# Side chains at the interface of a minibinder and a thiamine-binding domain

The starting design was a 64-residue minibinder, modelled with one strand running along the edge of the target's β-sheet and its helix lying against a target helix. The target was a thiamine-binding protein domain-containing protein from Thermotogota.

Target sequence: MAKITCSIKFLPLVASDTATVYALVDEAINIIKNSGLKYLVGPSETTVEGEFEEIVELIKKIGLEMQDDCERFVLQASFDMKREGVTIDEKIRNYR

Starting binder sequence: GYSAIVNRYFGEDDPDARTYNITIVYEKSGRSDEDDAKDLIKILEAILDIVYNAKGNVSAVIRV

Binder residues R18, Y20, I22, I24, Y26 and K28, in and just beyond the second strand, made backbone hydrogen bonds to target M81, F79, A77, L75, F73 and E71, respectively. From the binder's helix, L40, L44, L48, V51 and Y52 covered the target helix between F52 and L64.

All structures and binding effects here were computed, and none has been tested by experiment. Each candidate introduced substitutions into the incumbent, the best binder up to that point, and was compared with it.

## The pairing strand and the loop before it

The first candidate carried D16I. Predicted outcome: no appreciable change in affinity. In the binder's loop, aspartate had only grazed target M81, K82 and R83. Isoleucine rested more fully against R83, while binder T19 lost its hydrogen bond to target D80. The two changes may have offset each other, or both may have mattered little. The starting design remained the incumbent.

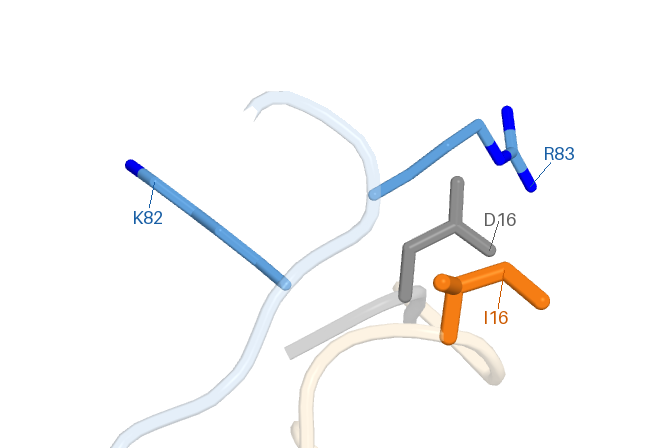
D16I beside target K82 and R83, with the old side chain in gray, the new one in orange and target residues in blue. Only one of the repeated predictions is pictured each time, with dashes for its possible hydrogen bonds; some don't hold up in repeat predictions, and the text doesn't count them.

For Y26N, predicted binding to the target was far lower. Near the end of the pairing strand, tyrosine had lain against target Q67, E71 and F73. Asparagine kept the backbone hydrogen bond and contact with F73 but gave up the packing against Q67 and E71. A small polar amide probably could not replace the broad surface of the ring, and tyrosine stayed.

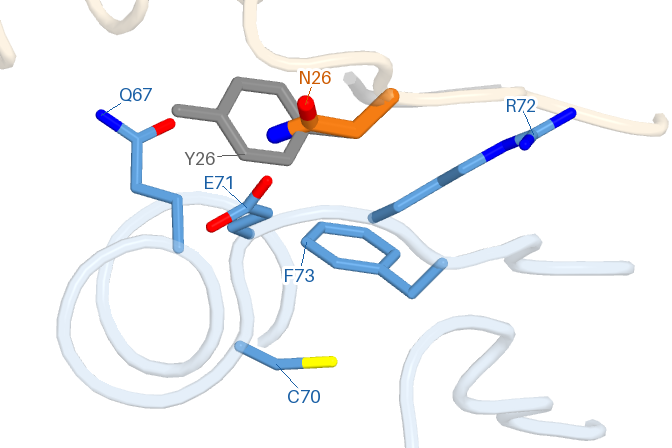
Y26N with target Q67, E71, F73 and their neighbours.

In the model, N21D appeared to leave the binder no better or worse at binding the target. Asparagine and aspartate are similar in shape, and either one hydrogen-bonded to target S78 from the middle of the strand. The added charge brought no evident benefit and was not retained.

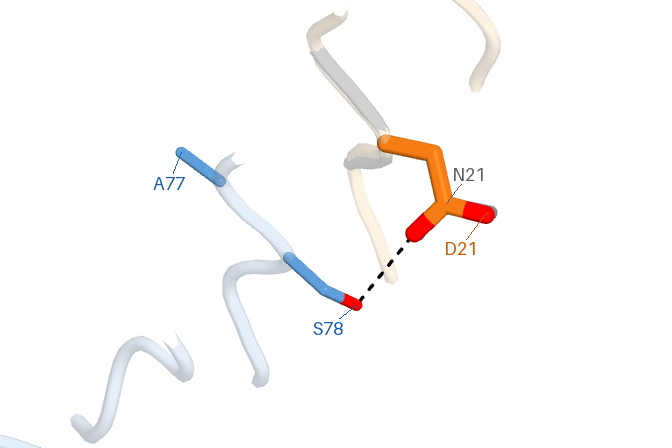
N21D alongside target A77 and S78.

## The helix and the neighbouring strand

Next came D33S/L48T, both in the binder's helix. Predicted outcome: a gain of affinity. Binder D33 had sat close to the like charge of target D68. Serine hydrogen-bonded to D68 instead and preserved the backbone hydrogen bond to target Q67. At position 48, threonine kept leucine's contact with target F52 but lost that with V56, while binder V51 gained contact with target M81. Trading repulsion for a hydrogen bond was a plausible source of the gain, although neither substitution was tested alone. The pair entered the incumbent.

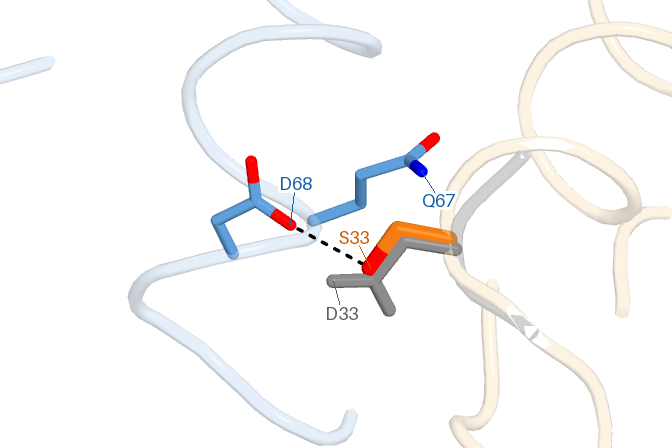
D33S next to target Q67 and D68.

For A17D/T19V, computed binding held steady. At the start of the pairing strand, aspartate lay against target K82 as alanine had. Valine, lacking threonine's hydroxyl, lost the hydrogen bond to target D80 and only brushed that stretch of the sheet. The bond therefore seemed dispensable, unless the aspartate compensated for it. The incumbent was unchanged.

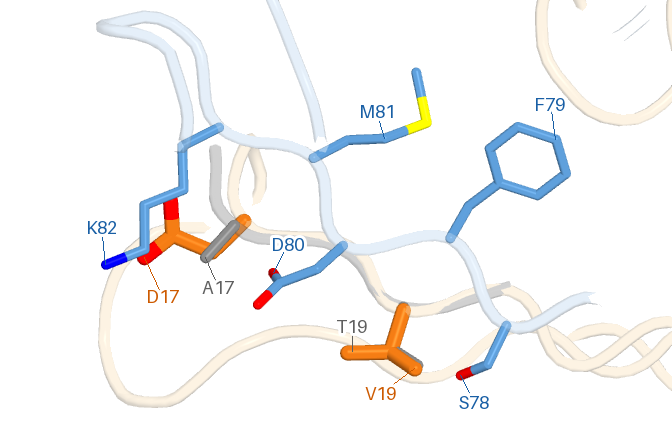
A17D/T19V opposite the target strand from S78 to K82.

A37N/L40K appeared in the model to leave the binder far worse at binding, and was discarded. Helix position 37 made only glancing contact with target L64 and Q67 as either residue. Binder L40, however, had nestled against target K60, G63 and L64. Lysine still touched K60 and hydrogen-bonded to its backbone, but lost G63 and L64, and binder Y2 came away from target F73. Replacing a snug hydrophobic group with a positive charge beside another lysine was the likelier cause, though A37N may have contributed.

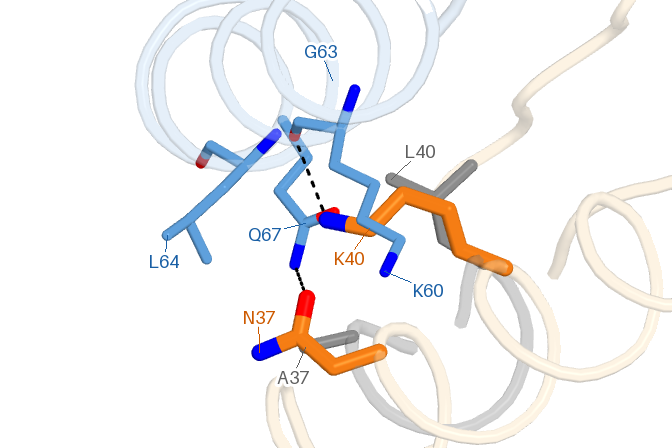
A37N/L40K facing target K60, G63, L64 and Q67.

## The strand near target F79 and M81

The following candidate carried Y20F. Predicted outcome: essentially unchanged affinity. Phenylalanine reproduced tyrosine's backbone hydrogen bond to target F79 and its contacts with F79 and M81. The hydroxyl apparently added little among these nonpolar neighbours, and the incumbent stood.

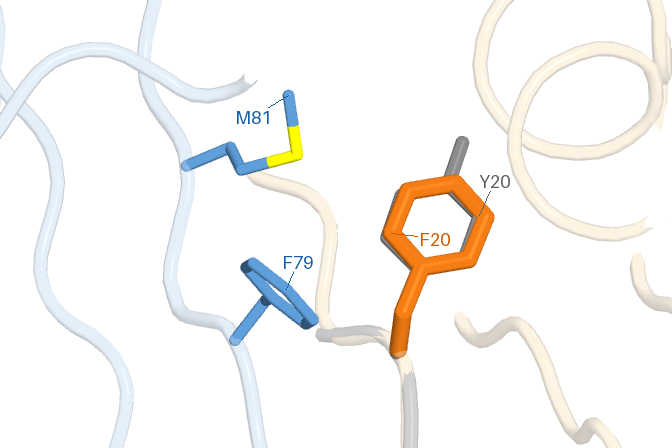
Y20F with target F79 and M81.

For R18Y/T19I, binding was expected to stay about level. Position 18 held target M81 through a backbone hydrogen bond, which tyrosine supplied just as arginine had. Isoleucine at 19 gave up the hydrogen bond to target D80 and scarcely reached S78 and F79. Neither new side chain found substantial packing, and neither was carried forward.

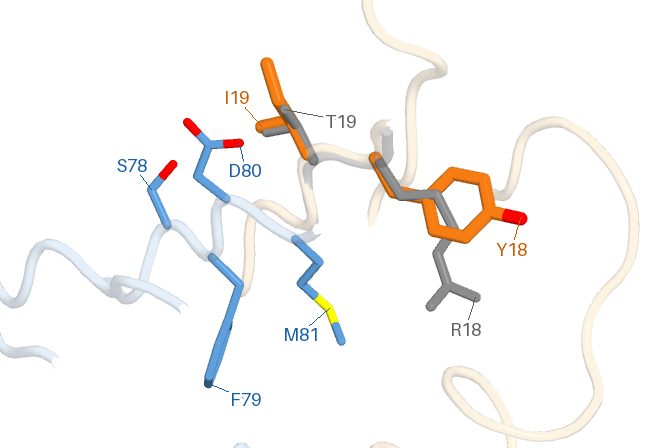
R18Y/T19I across from target S78, F79, D80 and M81.

As modelled, Y20L left the binder better at binding the target. Leucine preserved the backbone bond and the contacts with target F79 and M81, and also reached F52 on the target helix. Elsewhere, binder R18 gained contact with target M81, binder V51 lost it, and binder T19 released target D80. Since phenylalanine had made no difference, the benefit probably came from a branched aliphatic shape fitting between helix and sheet better than a flat ring. Y20L joined D33S/L48T in the incumbent.

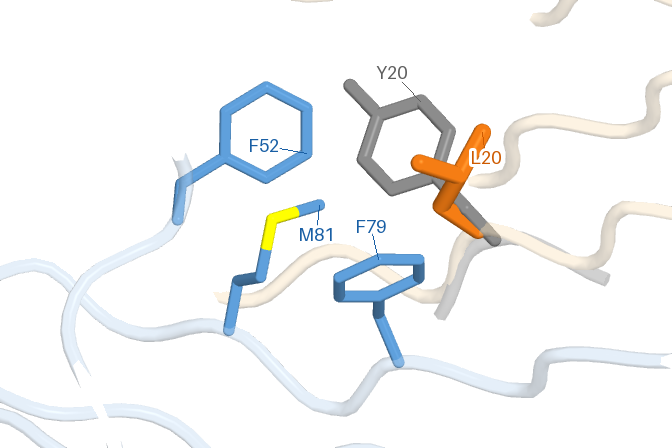
Y20L among target F52, F79 and M81.

## Along the sheet edge

Position 26 was varied again with Y26I. Predicted outcome: a large loss of affinity. Isoleucine kept the backbone bond to target F73 and touched Q67, F73 and now L75, but no longer E71. Binder Y2, on the first strand, also lost its hydrogen bond to the backbone of target G63 and its packing against Q67 and F73. Taken with Y26N, this suggested that the site needed the reach and shape of tyrosine, for which hydrophobicity alone was no substitute. The incumbent kept Y26.

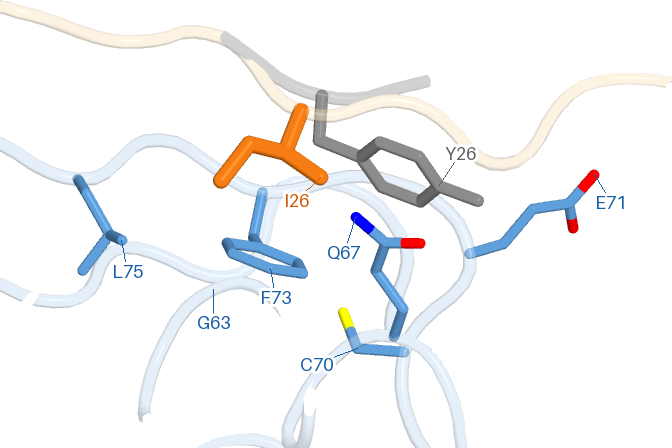
Y26I with target residues including G63, Q67, E71, F73 and L75.

For L20K/E27Y, modelled binding was much lower, and the pair was dropped. Lysine retained the backbone bond and the contacts with target F79 and M81 but lost F52. Binder A17 and R18 also lost their packing against target K82 and M81, respectively. At position 27, tyrosine lay against target R72 as glutamate had, though without the complementary charge. The aromatic residues at 20 had also lacked the F52 contact, so a charge in this nonpolar site may have carried a further cost. The share due to E27Y could not be separated.

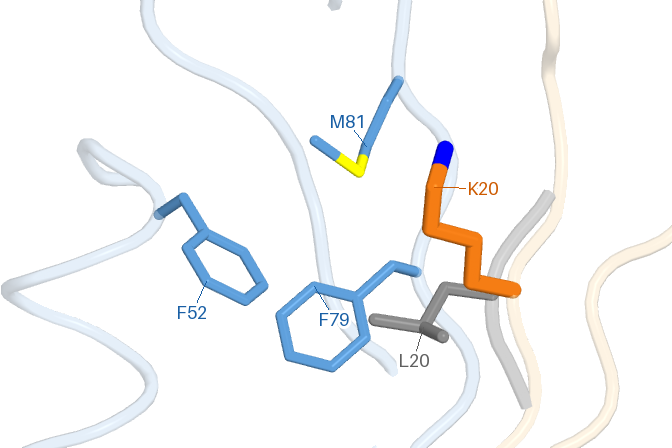
L20K among target F52, F79 and M81.

In the model, I24L/S29D seemed to make the binder neither stronger nor weaker. Leucine maintained the strand's backbone hydrogen bond to target L75 and added packing against it, while binder loop position 29 had no persistent contact with the target before or after. Exchanging one aliphatic isomer for another was apparently tolerated, but the candidate did not displace the incumbent.

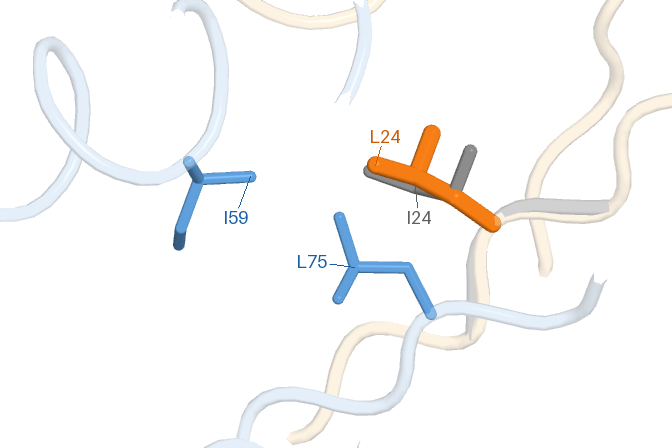
I24L near target I59 and L75.

V25F followed. Predicted outcome: no real change in affinity. Valine had only skimmed target F73 and V74. The larger phenylalanine settled against V74, while at the other end of the strand binder R18 lost its packing with target M81. The added contact gave no net advantage, and valine stayed.

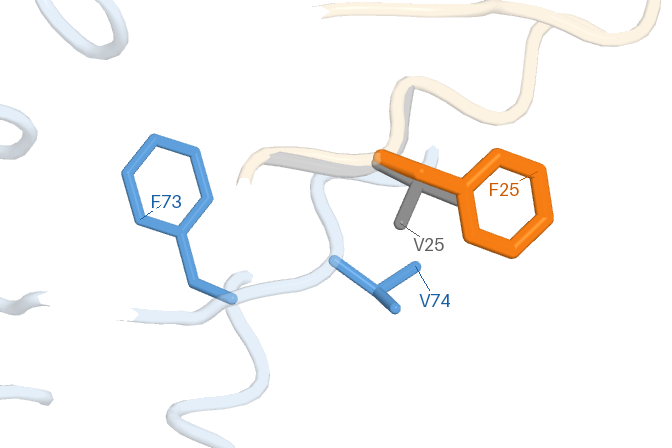
V25F beside target F73 and V74.

For T23S/I24R, predicted binding fell sharply. Serine gained a hydrogen bond to target Q76, which threonine had hardly touched, and arginine kept the backbone bond to target L75. However, binder Y2 lost its hold on target G63 and F73, and binder A17 lost contact with target K82. A long, charged arginine probably suited the surroundings of L75 less well than isoleucine or leucine and disturbed nearby packing, although serine's weaker preference for strands could also have mattered. Neither substitution was kept.

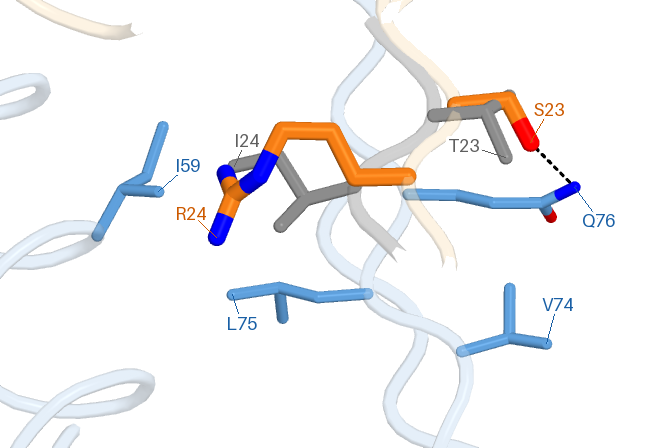
T23S/I24R with target I59, V74, L75 and Q76.

## Around target M81 and K82

A17T appeared to leave the modelled binder about as good at binding as before. Threonine rested against target K82, as alanine and aspartate had, suggesting a permissive position. Binder D14 was no longer close to the like charge of target E84, but this brought no evident gain, and the incumbent stood.

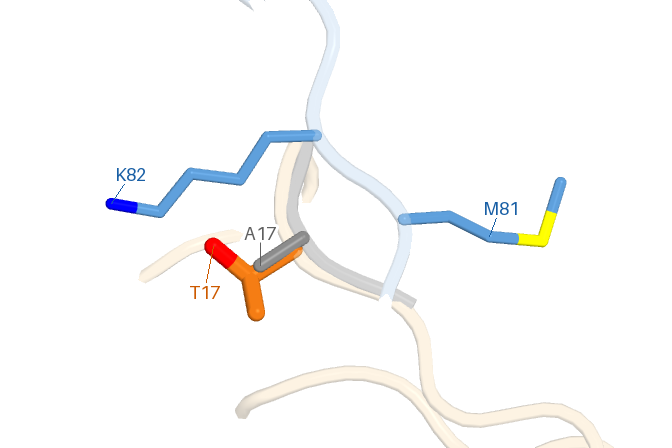
A17T next to target M81 and K82.

Another candidate carried R8L, in the binder's first strand. Predicted outcome: a gain of affinity. Arginine had made no lasting contact with the target, and leucine only grazed target M81, while binder R18 lost its packing against that residue. These contacts did not explain the improvement, which may have arisen within the binder's own fold. R8L was carried forward.

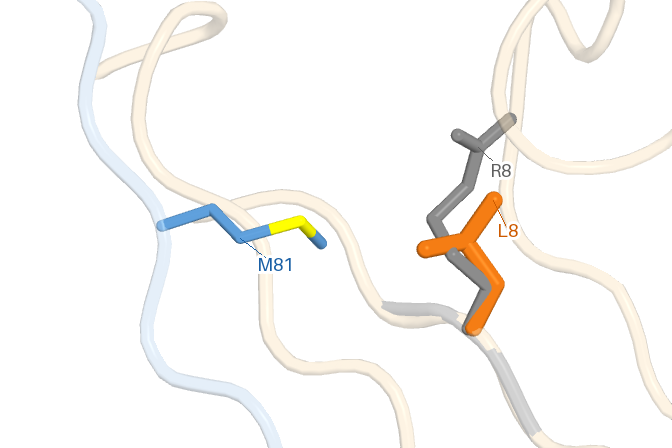
R8L near target M81.

## The whole interface

The best design overall carried R8L/Y20L/D33S/L48T. It was predicted to bind far better than the starting design, and its interface was modelled with confidence.

Final binder sequence: GYSAIVNLYFGEDDPDARTLNITIVYEKSGRSSEDDAKDLIKILEAITDIVYNAKGNVSAVIRV

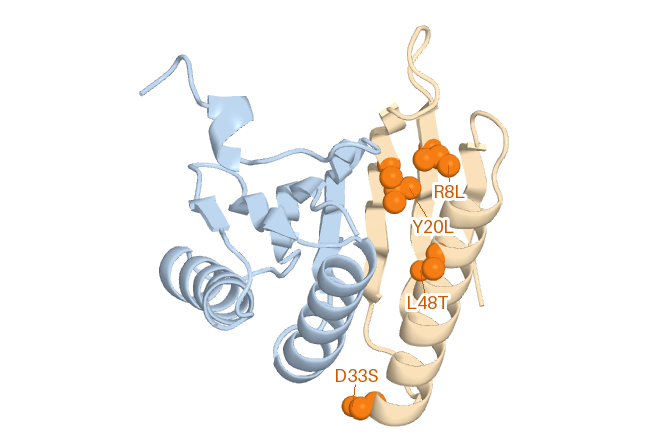
The final complex, with the target in pale blue, the binder in pale orange and the side chains that differ from the start as orange spheres.

The predictions favored a binder whose backbone paired with the target from E71 to M81, supported by well-fitted side chains. On the binder, these were leucine at 20 between target F52 and F79, isoleucine or leucine at 24 by target L75, tyrosine at 26 against target Q67, E71 and F73, and leucine at 40 against the target helix. They also favored leucine at 8 and, as a pair, threonine at 48 with a small, neutral hydrogen-bonding serine at 33 beside target D68. Binder positions 16 to 19, 21, 25 and 29 tolerated the substitutions tried without benefiting from them.

The predictions argued against smaller, nonaromatic residues at binder position 26. On the evidence of paired substitutions, they also disfavored a negative charge at 33 and positive charges at 20, 24 or 40. Several of the large predicted losses coincided with binder Y2 leaving target F73, so that contact appeared worth preserving, and a new hydrogen bond did not rescue candidates that lost this packing.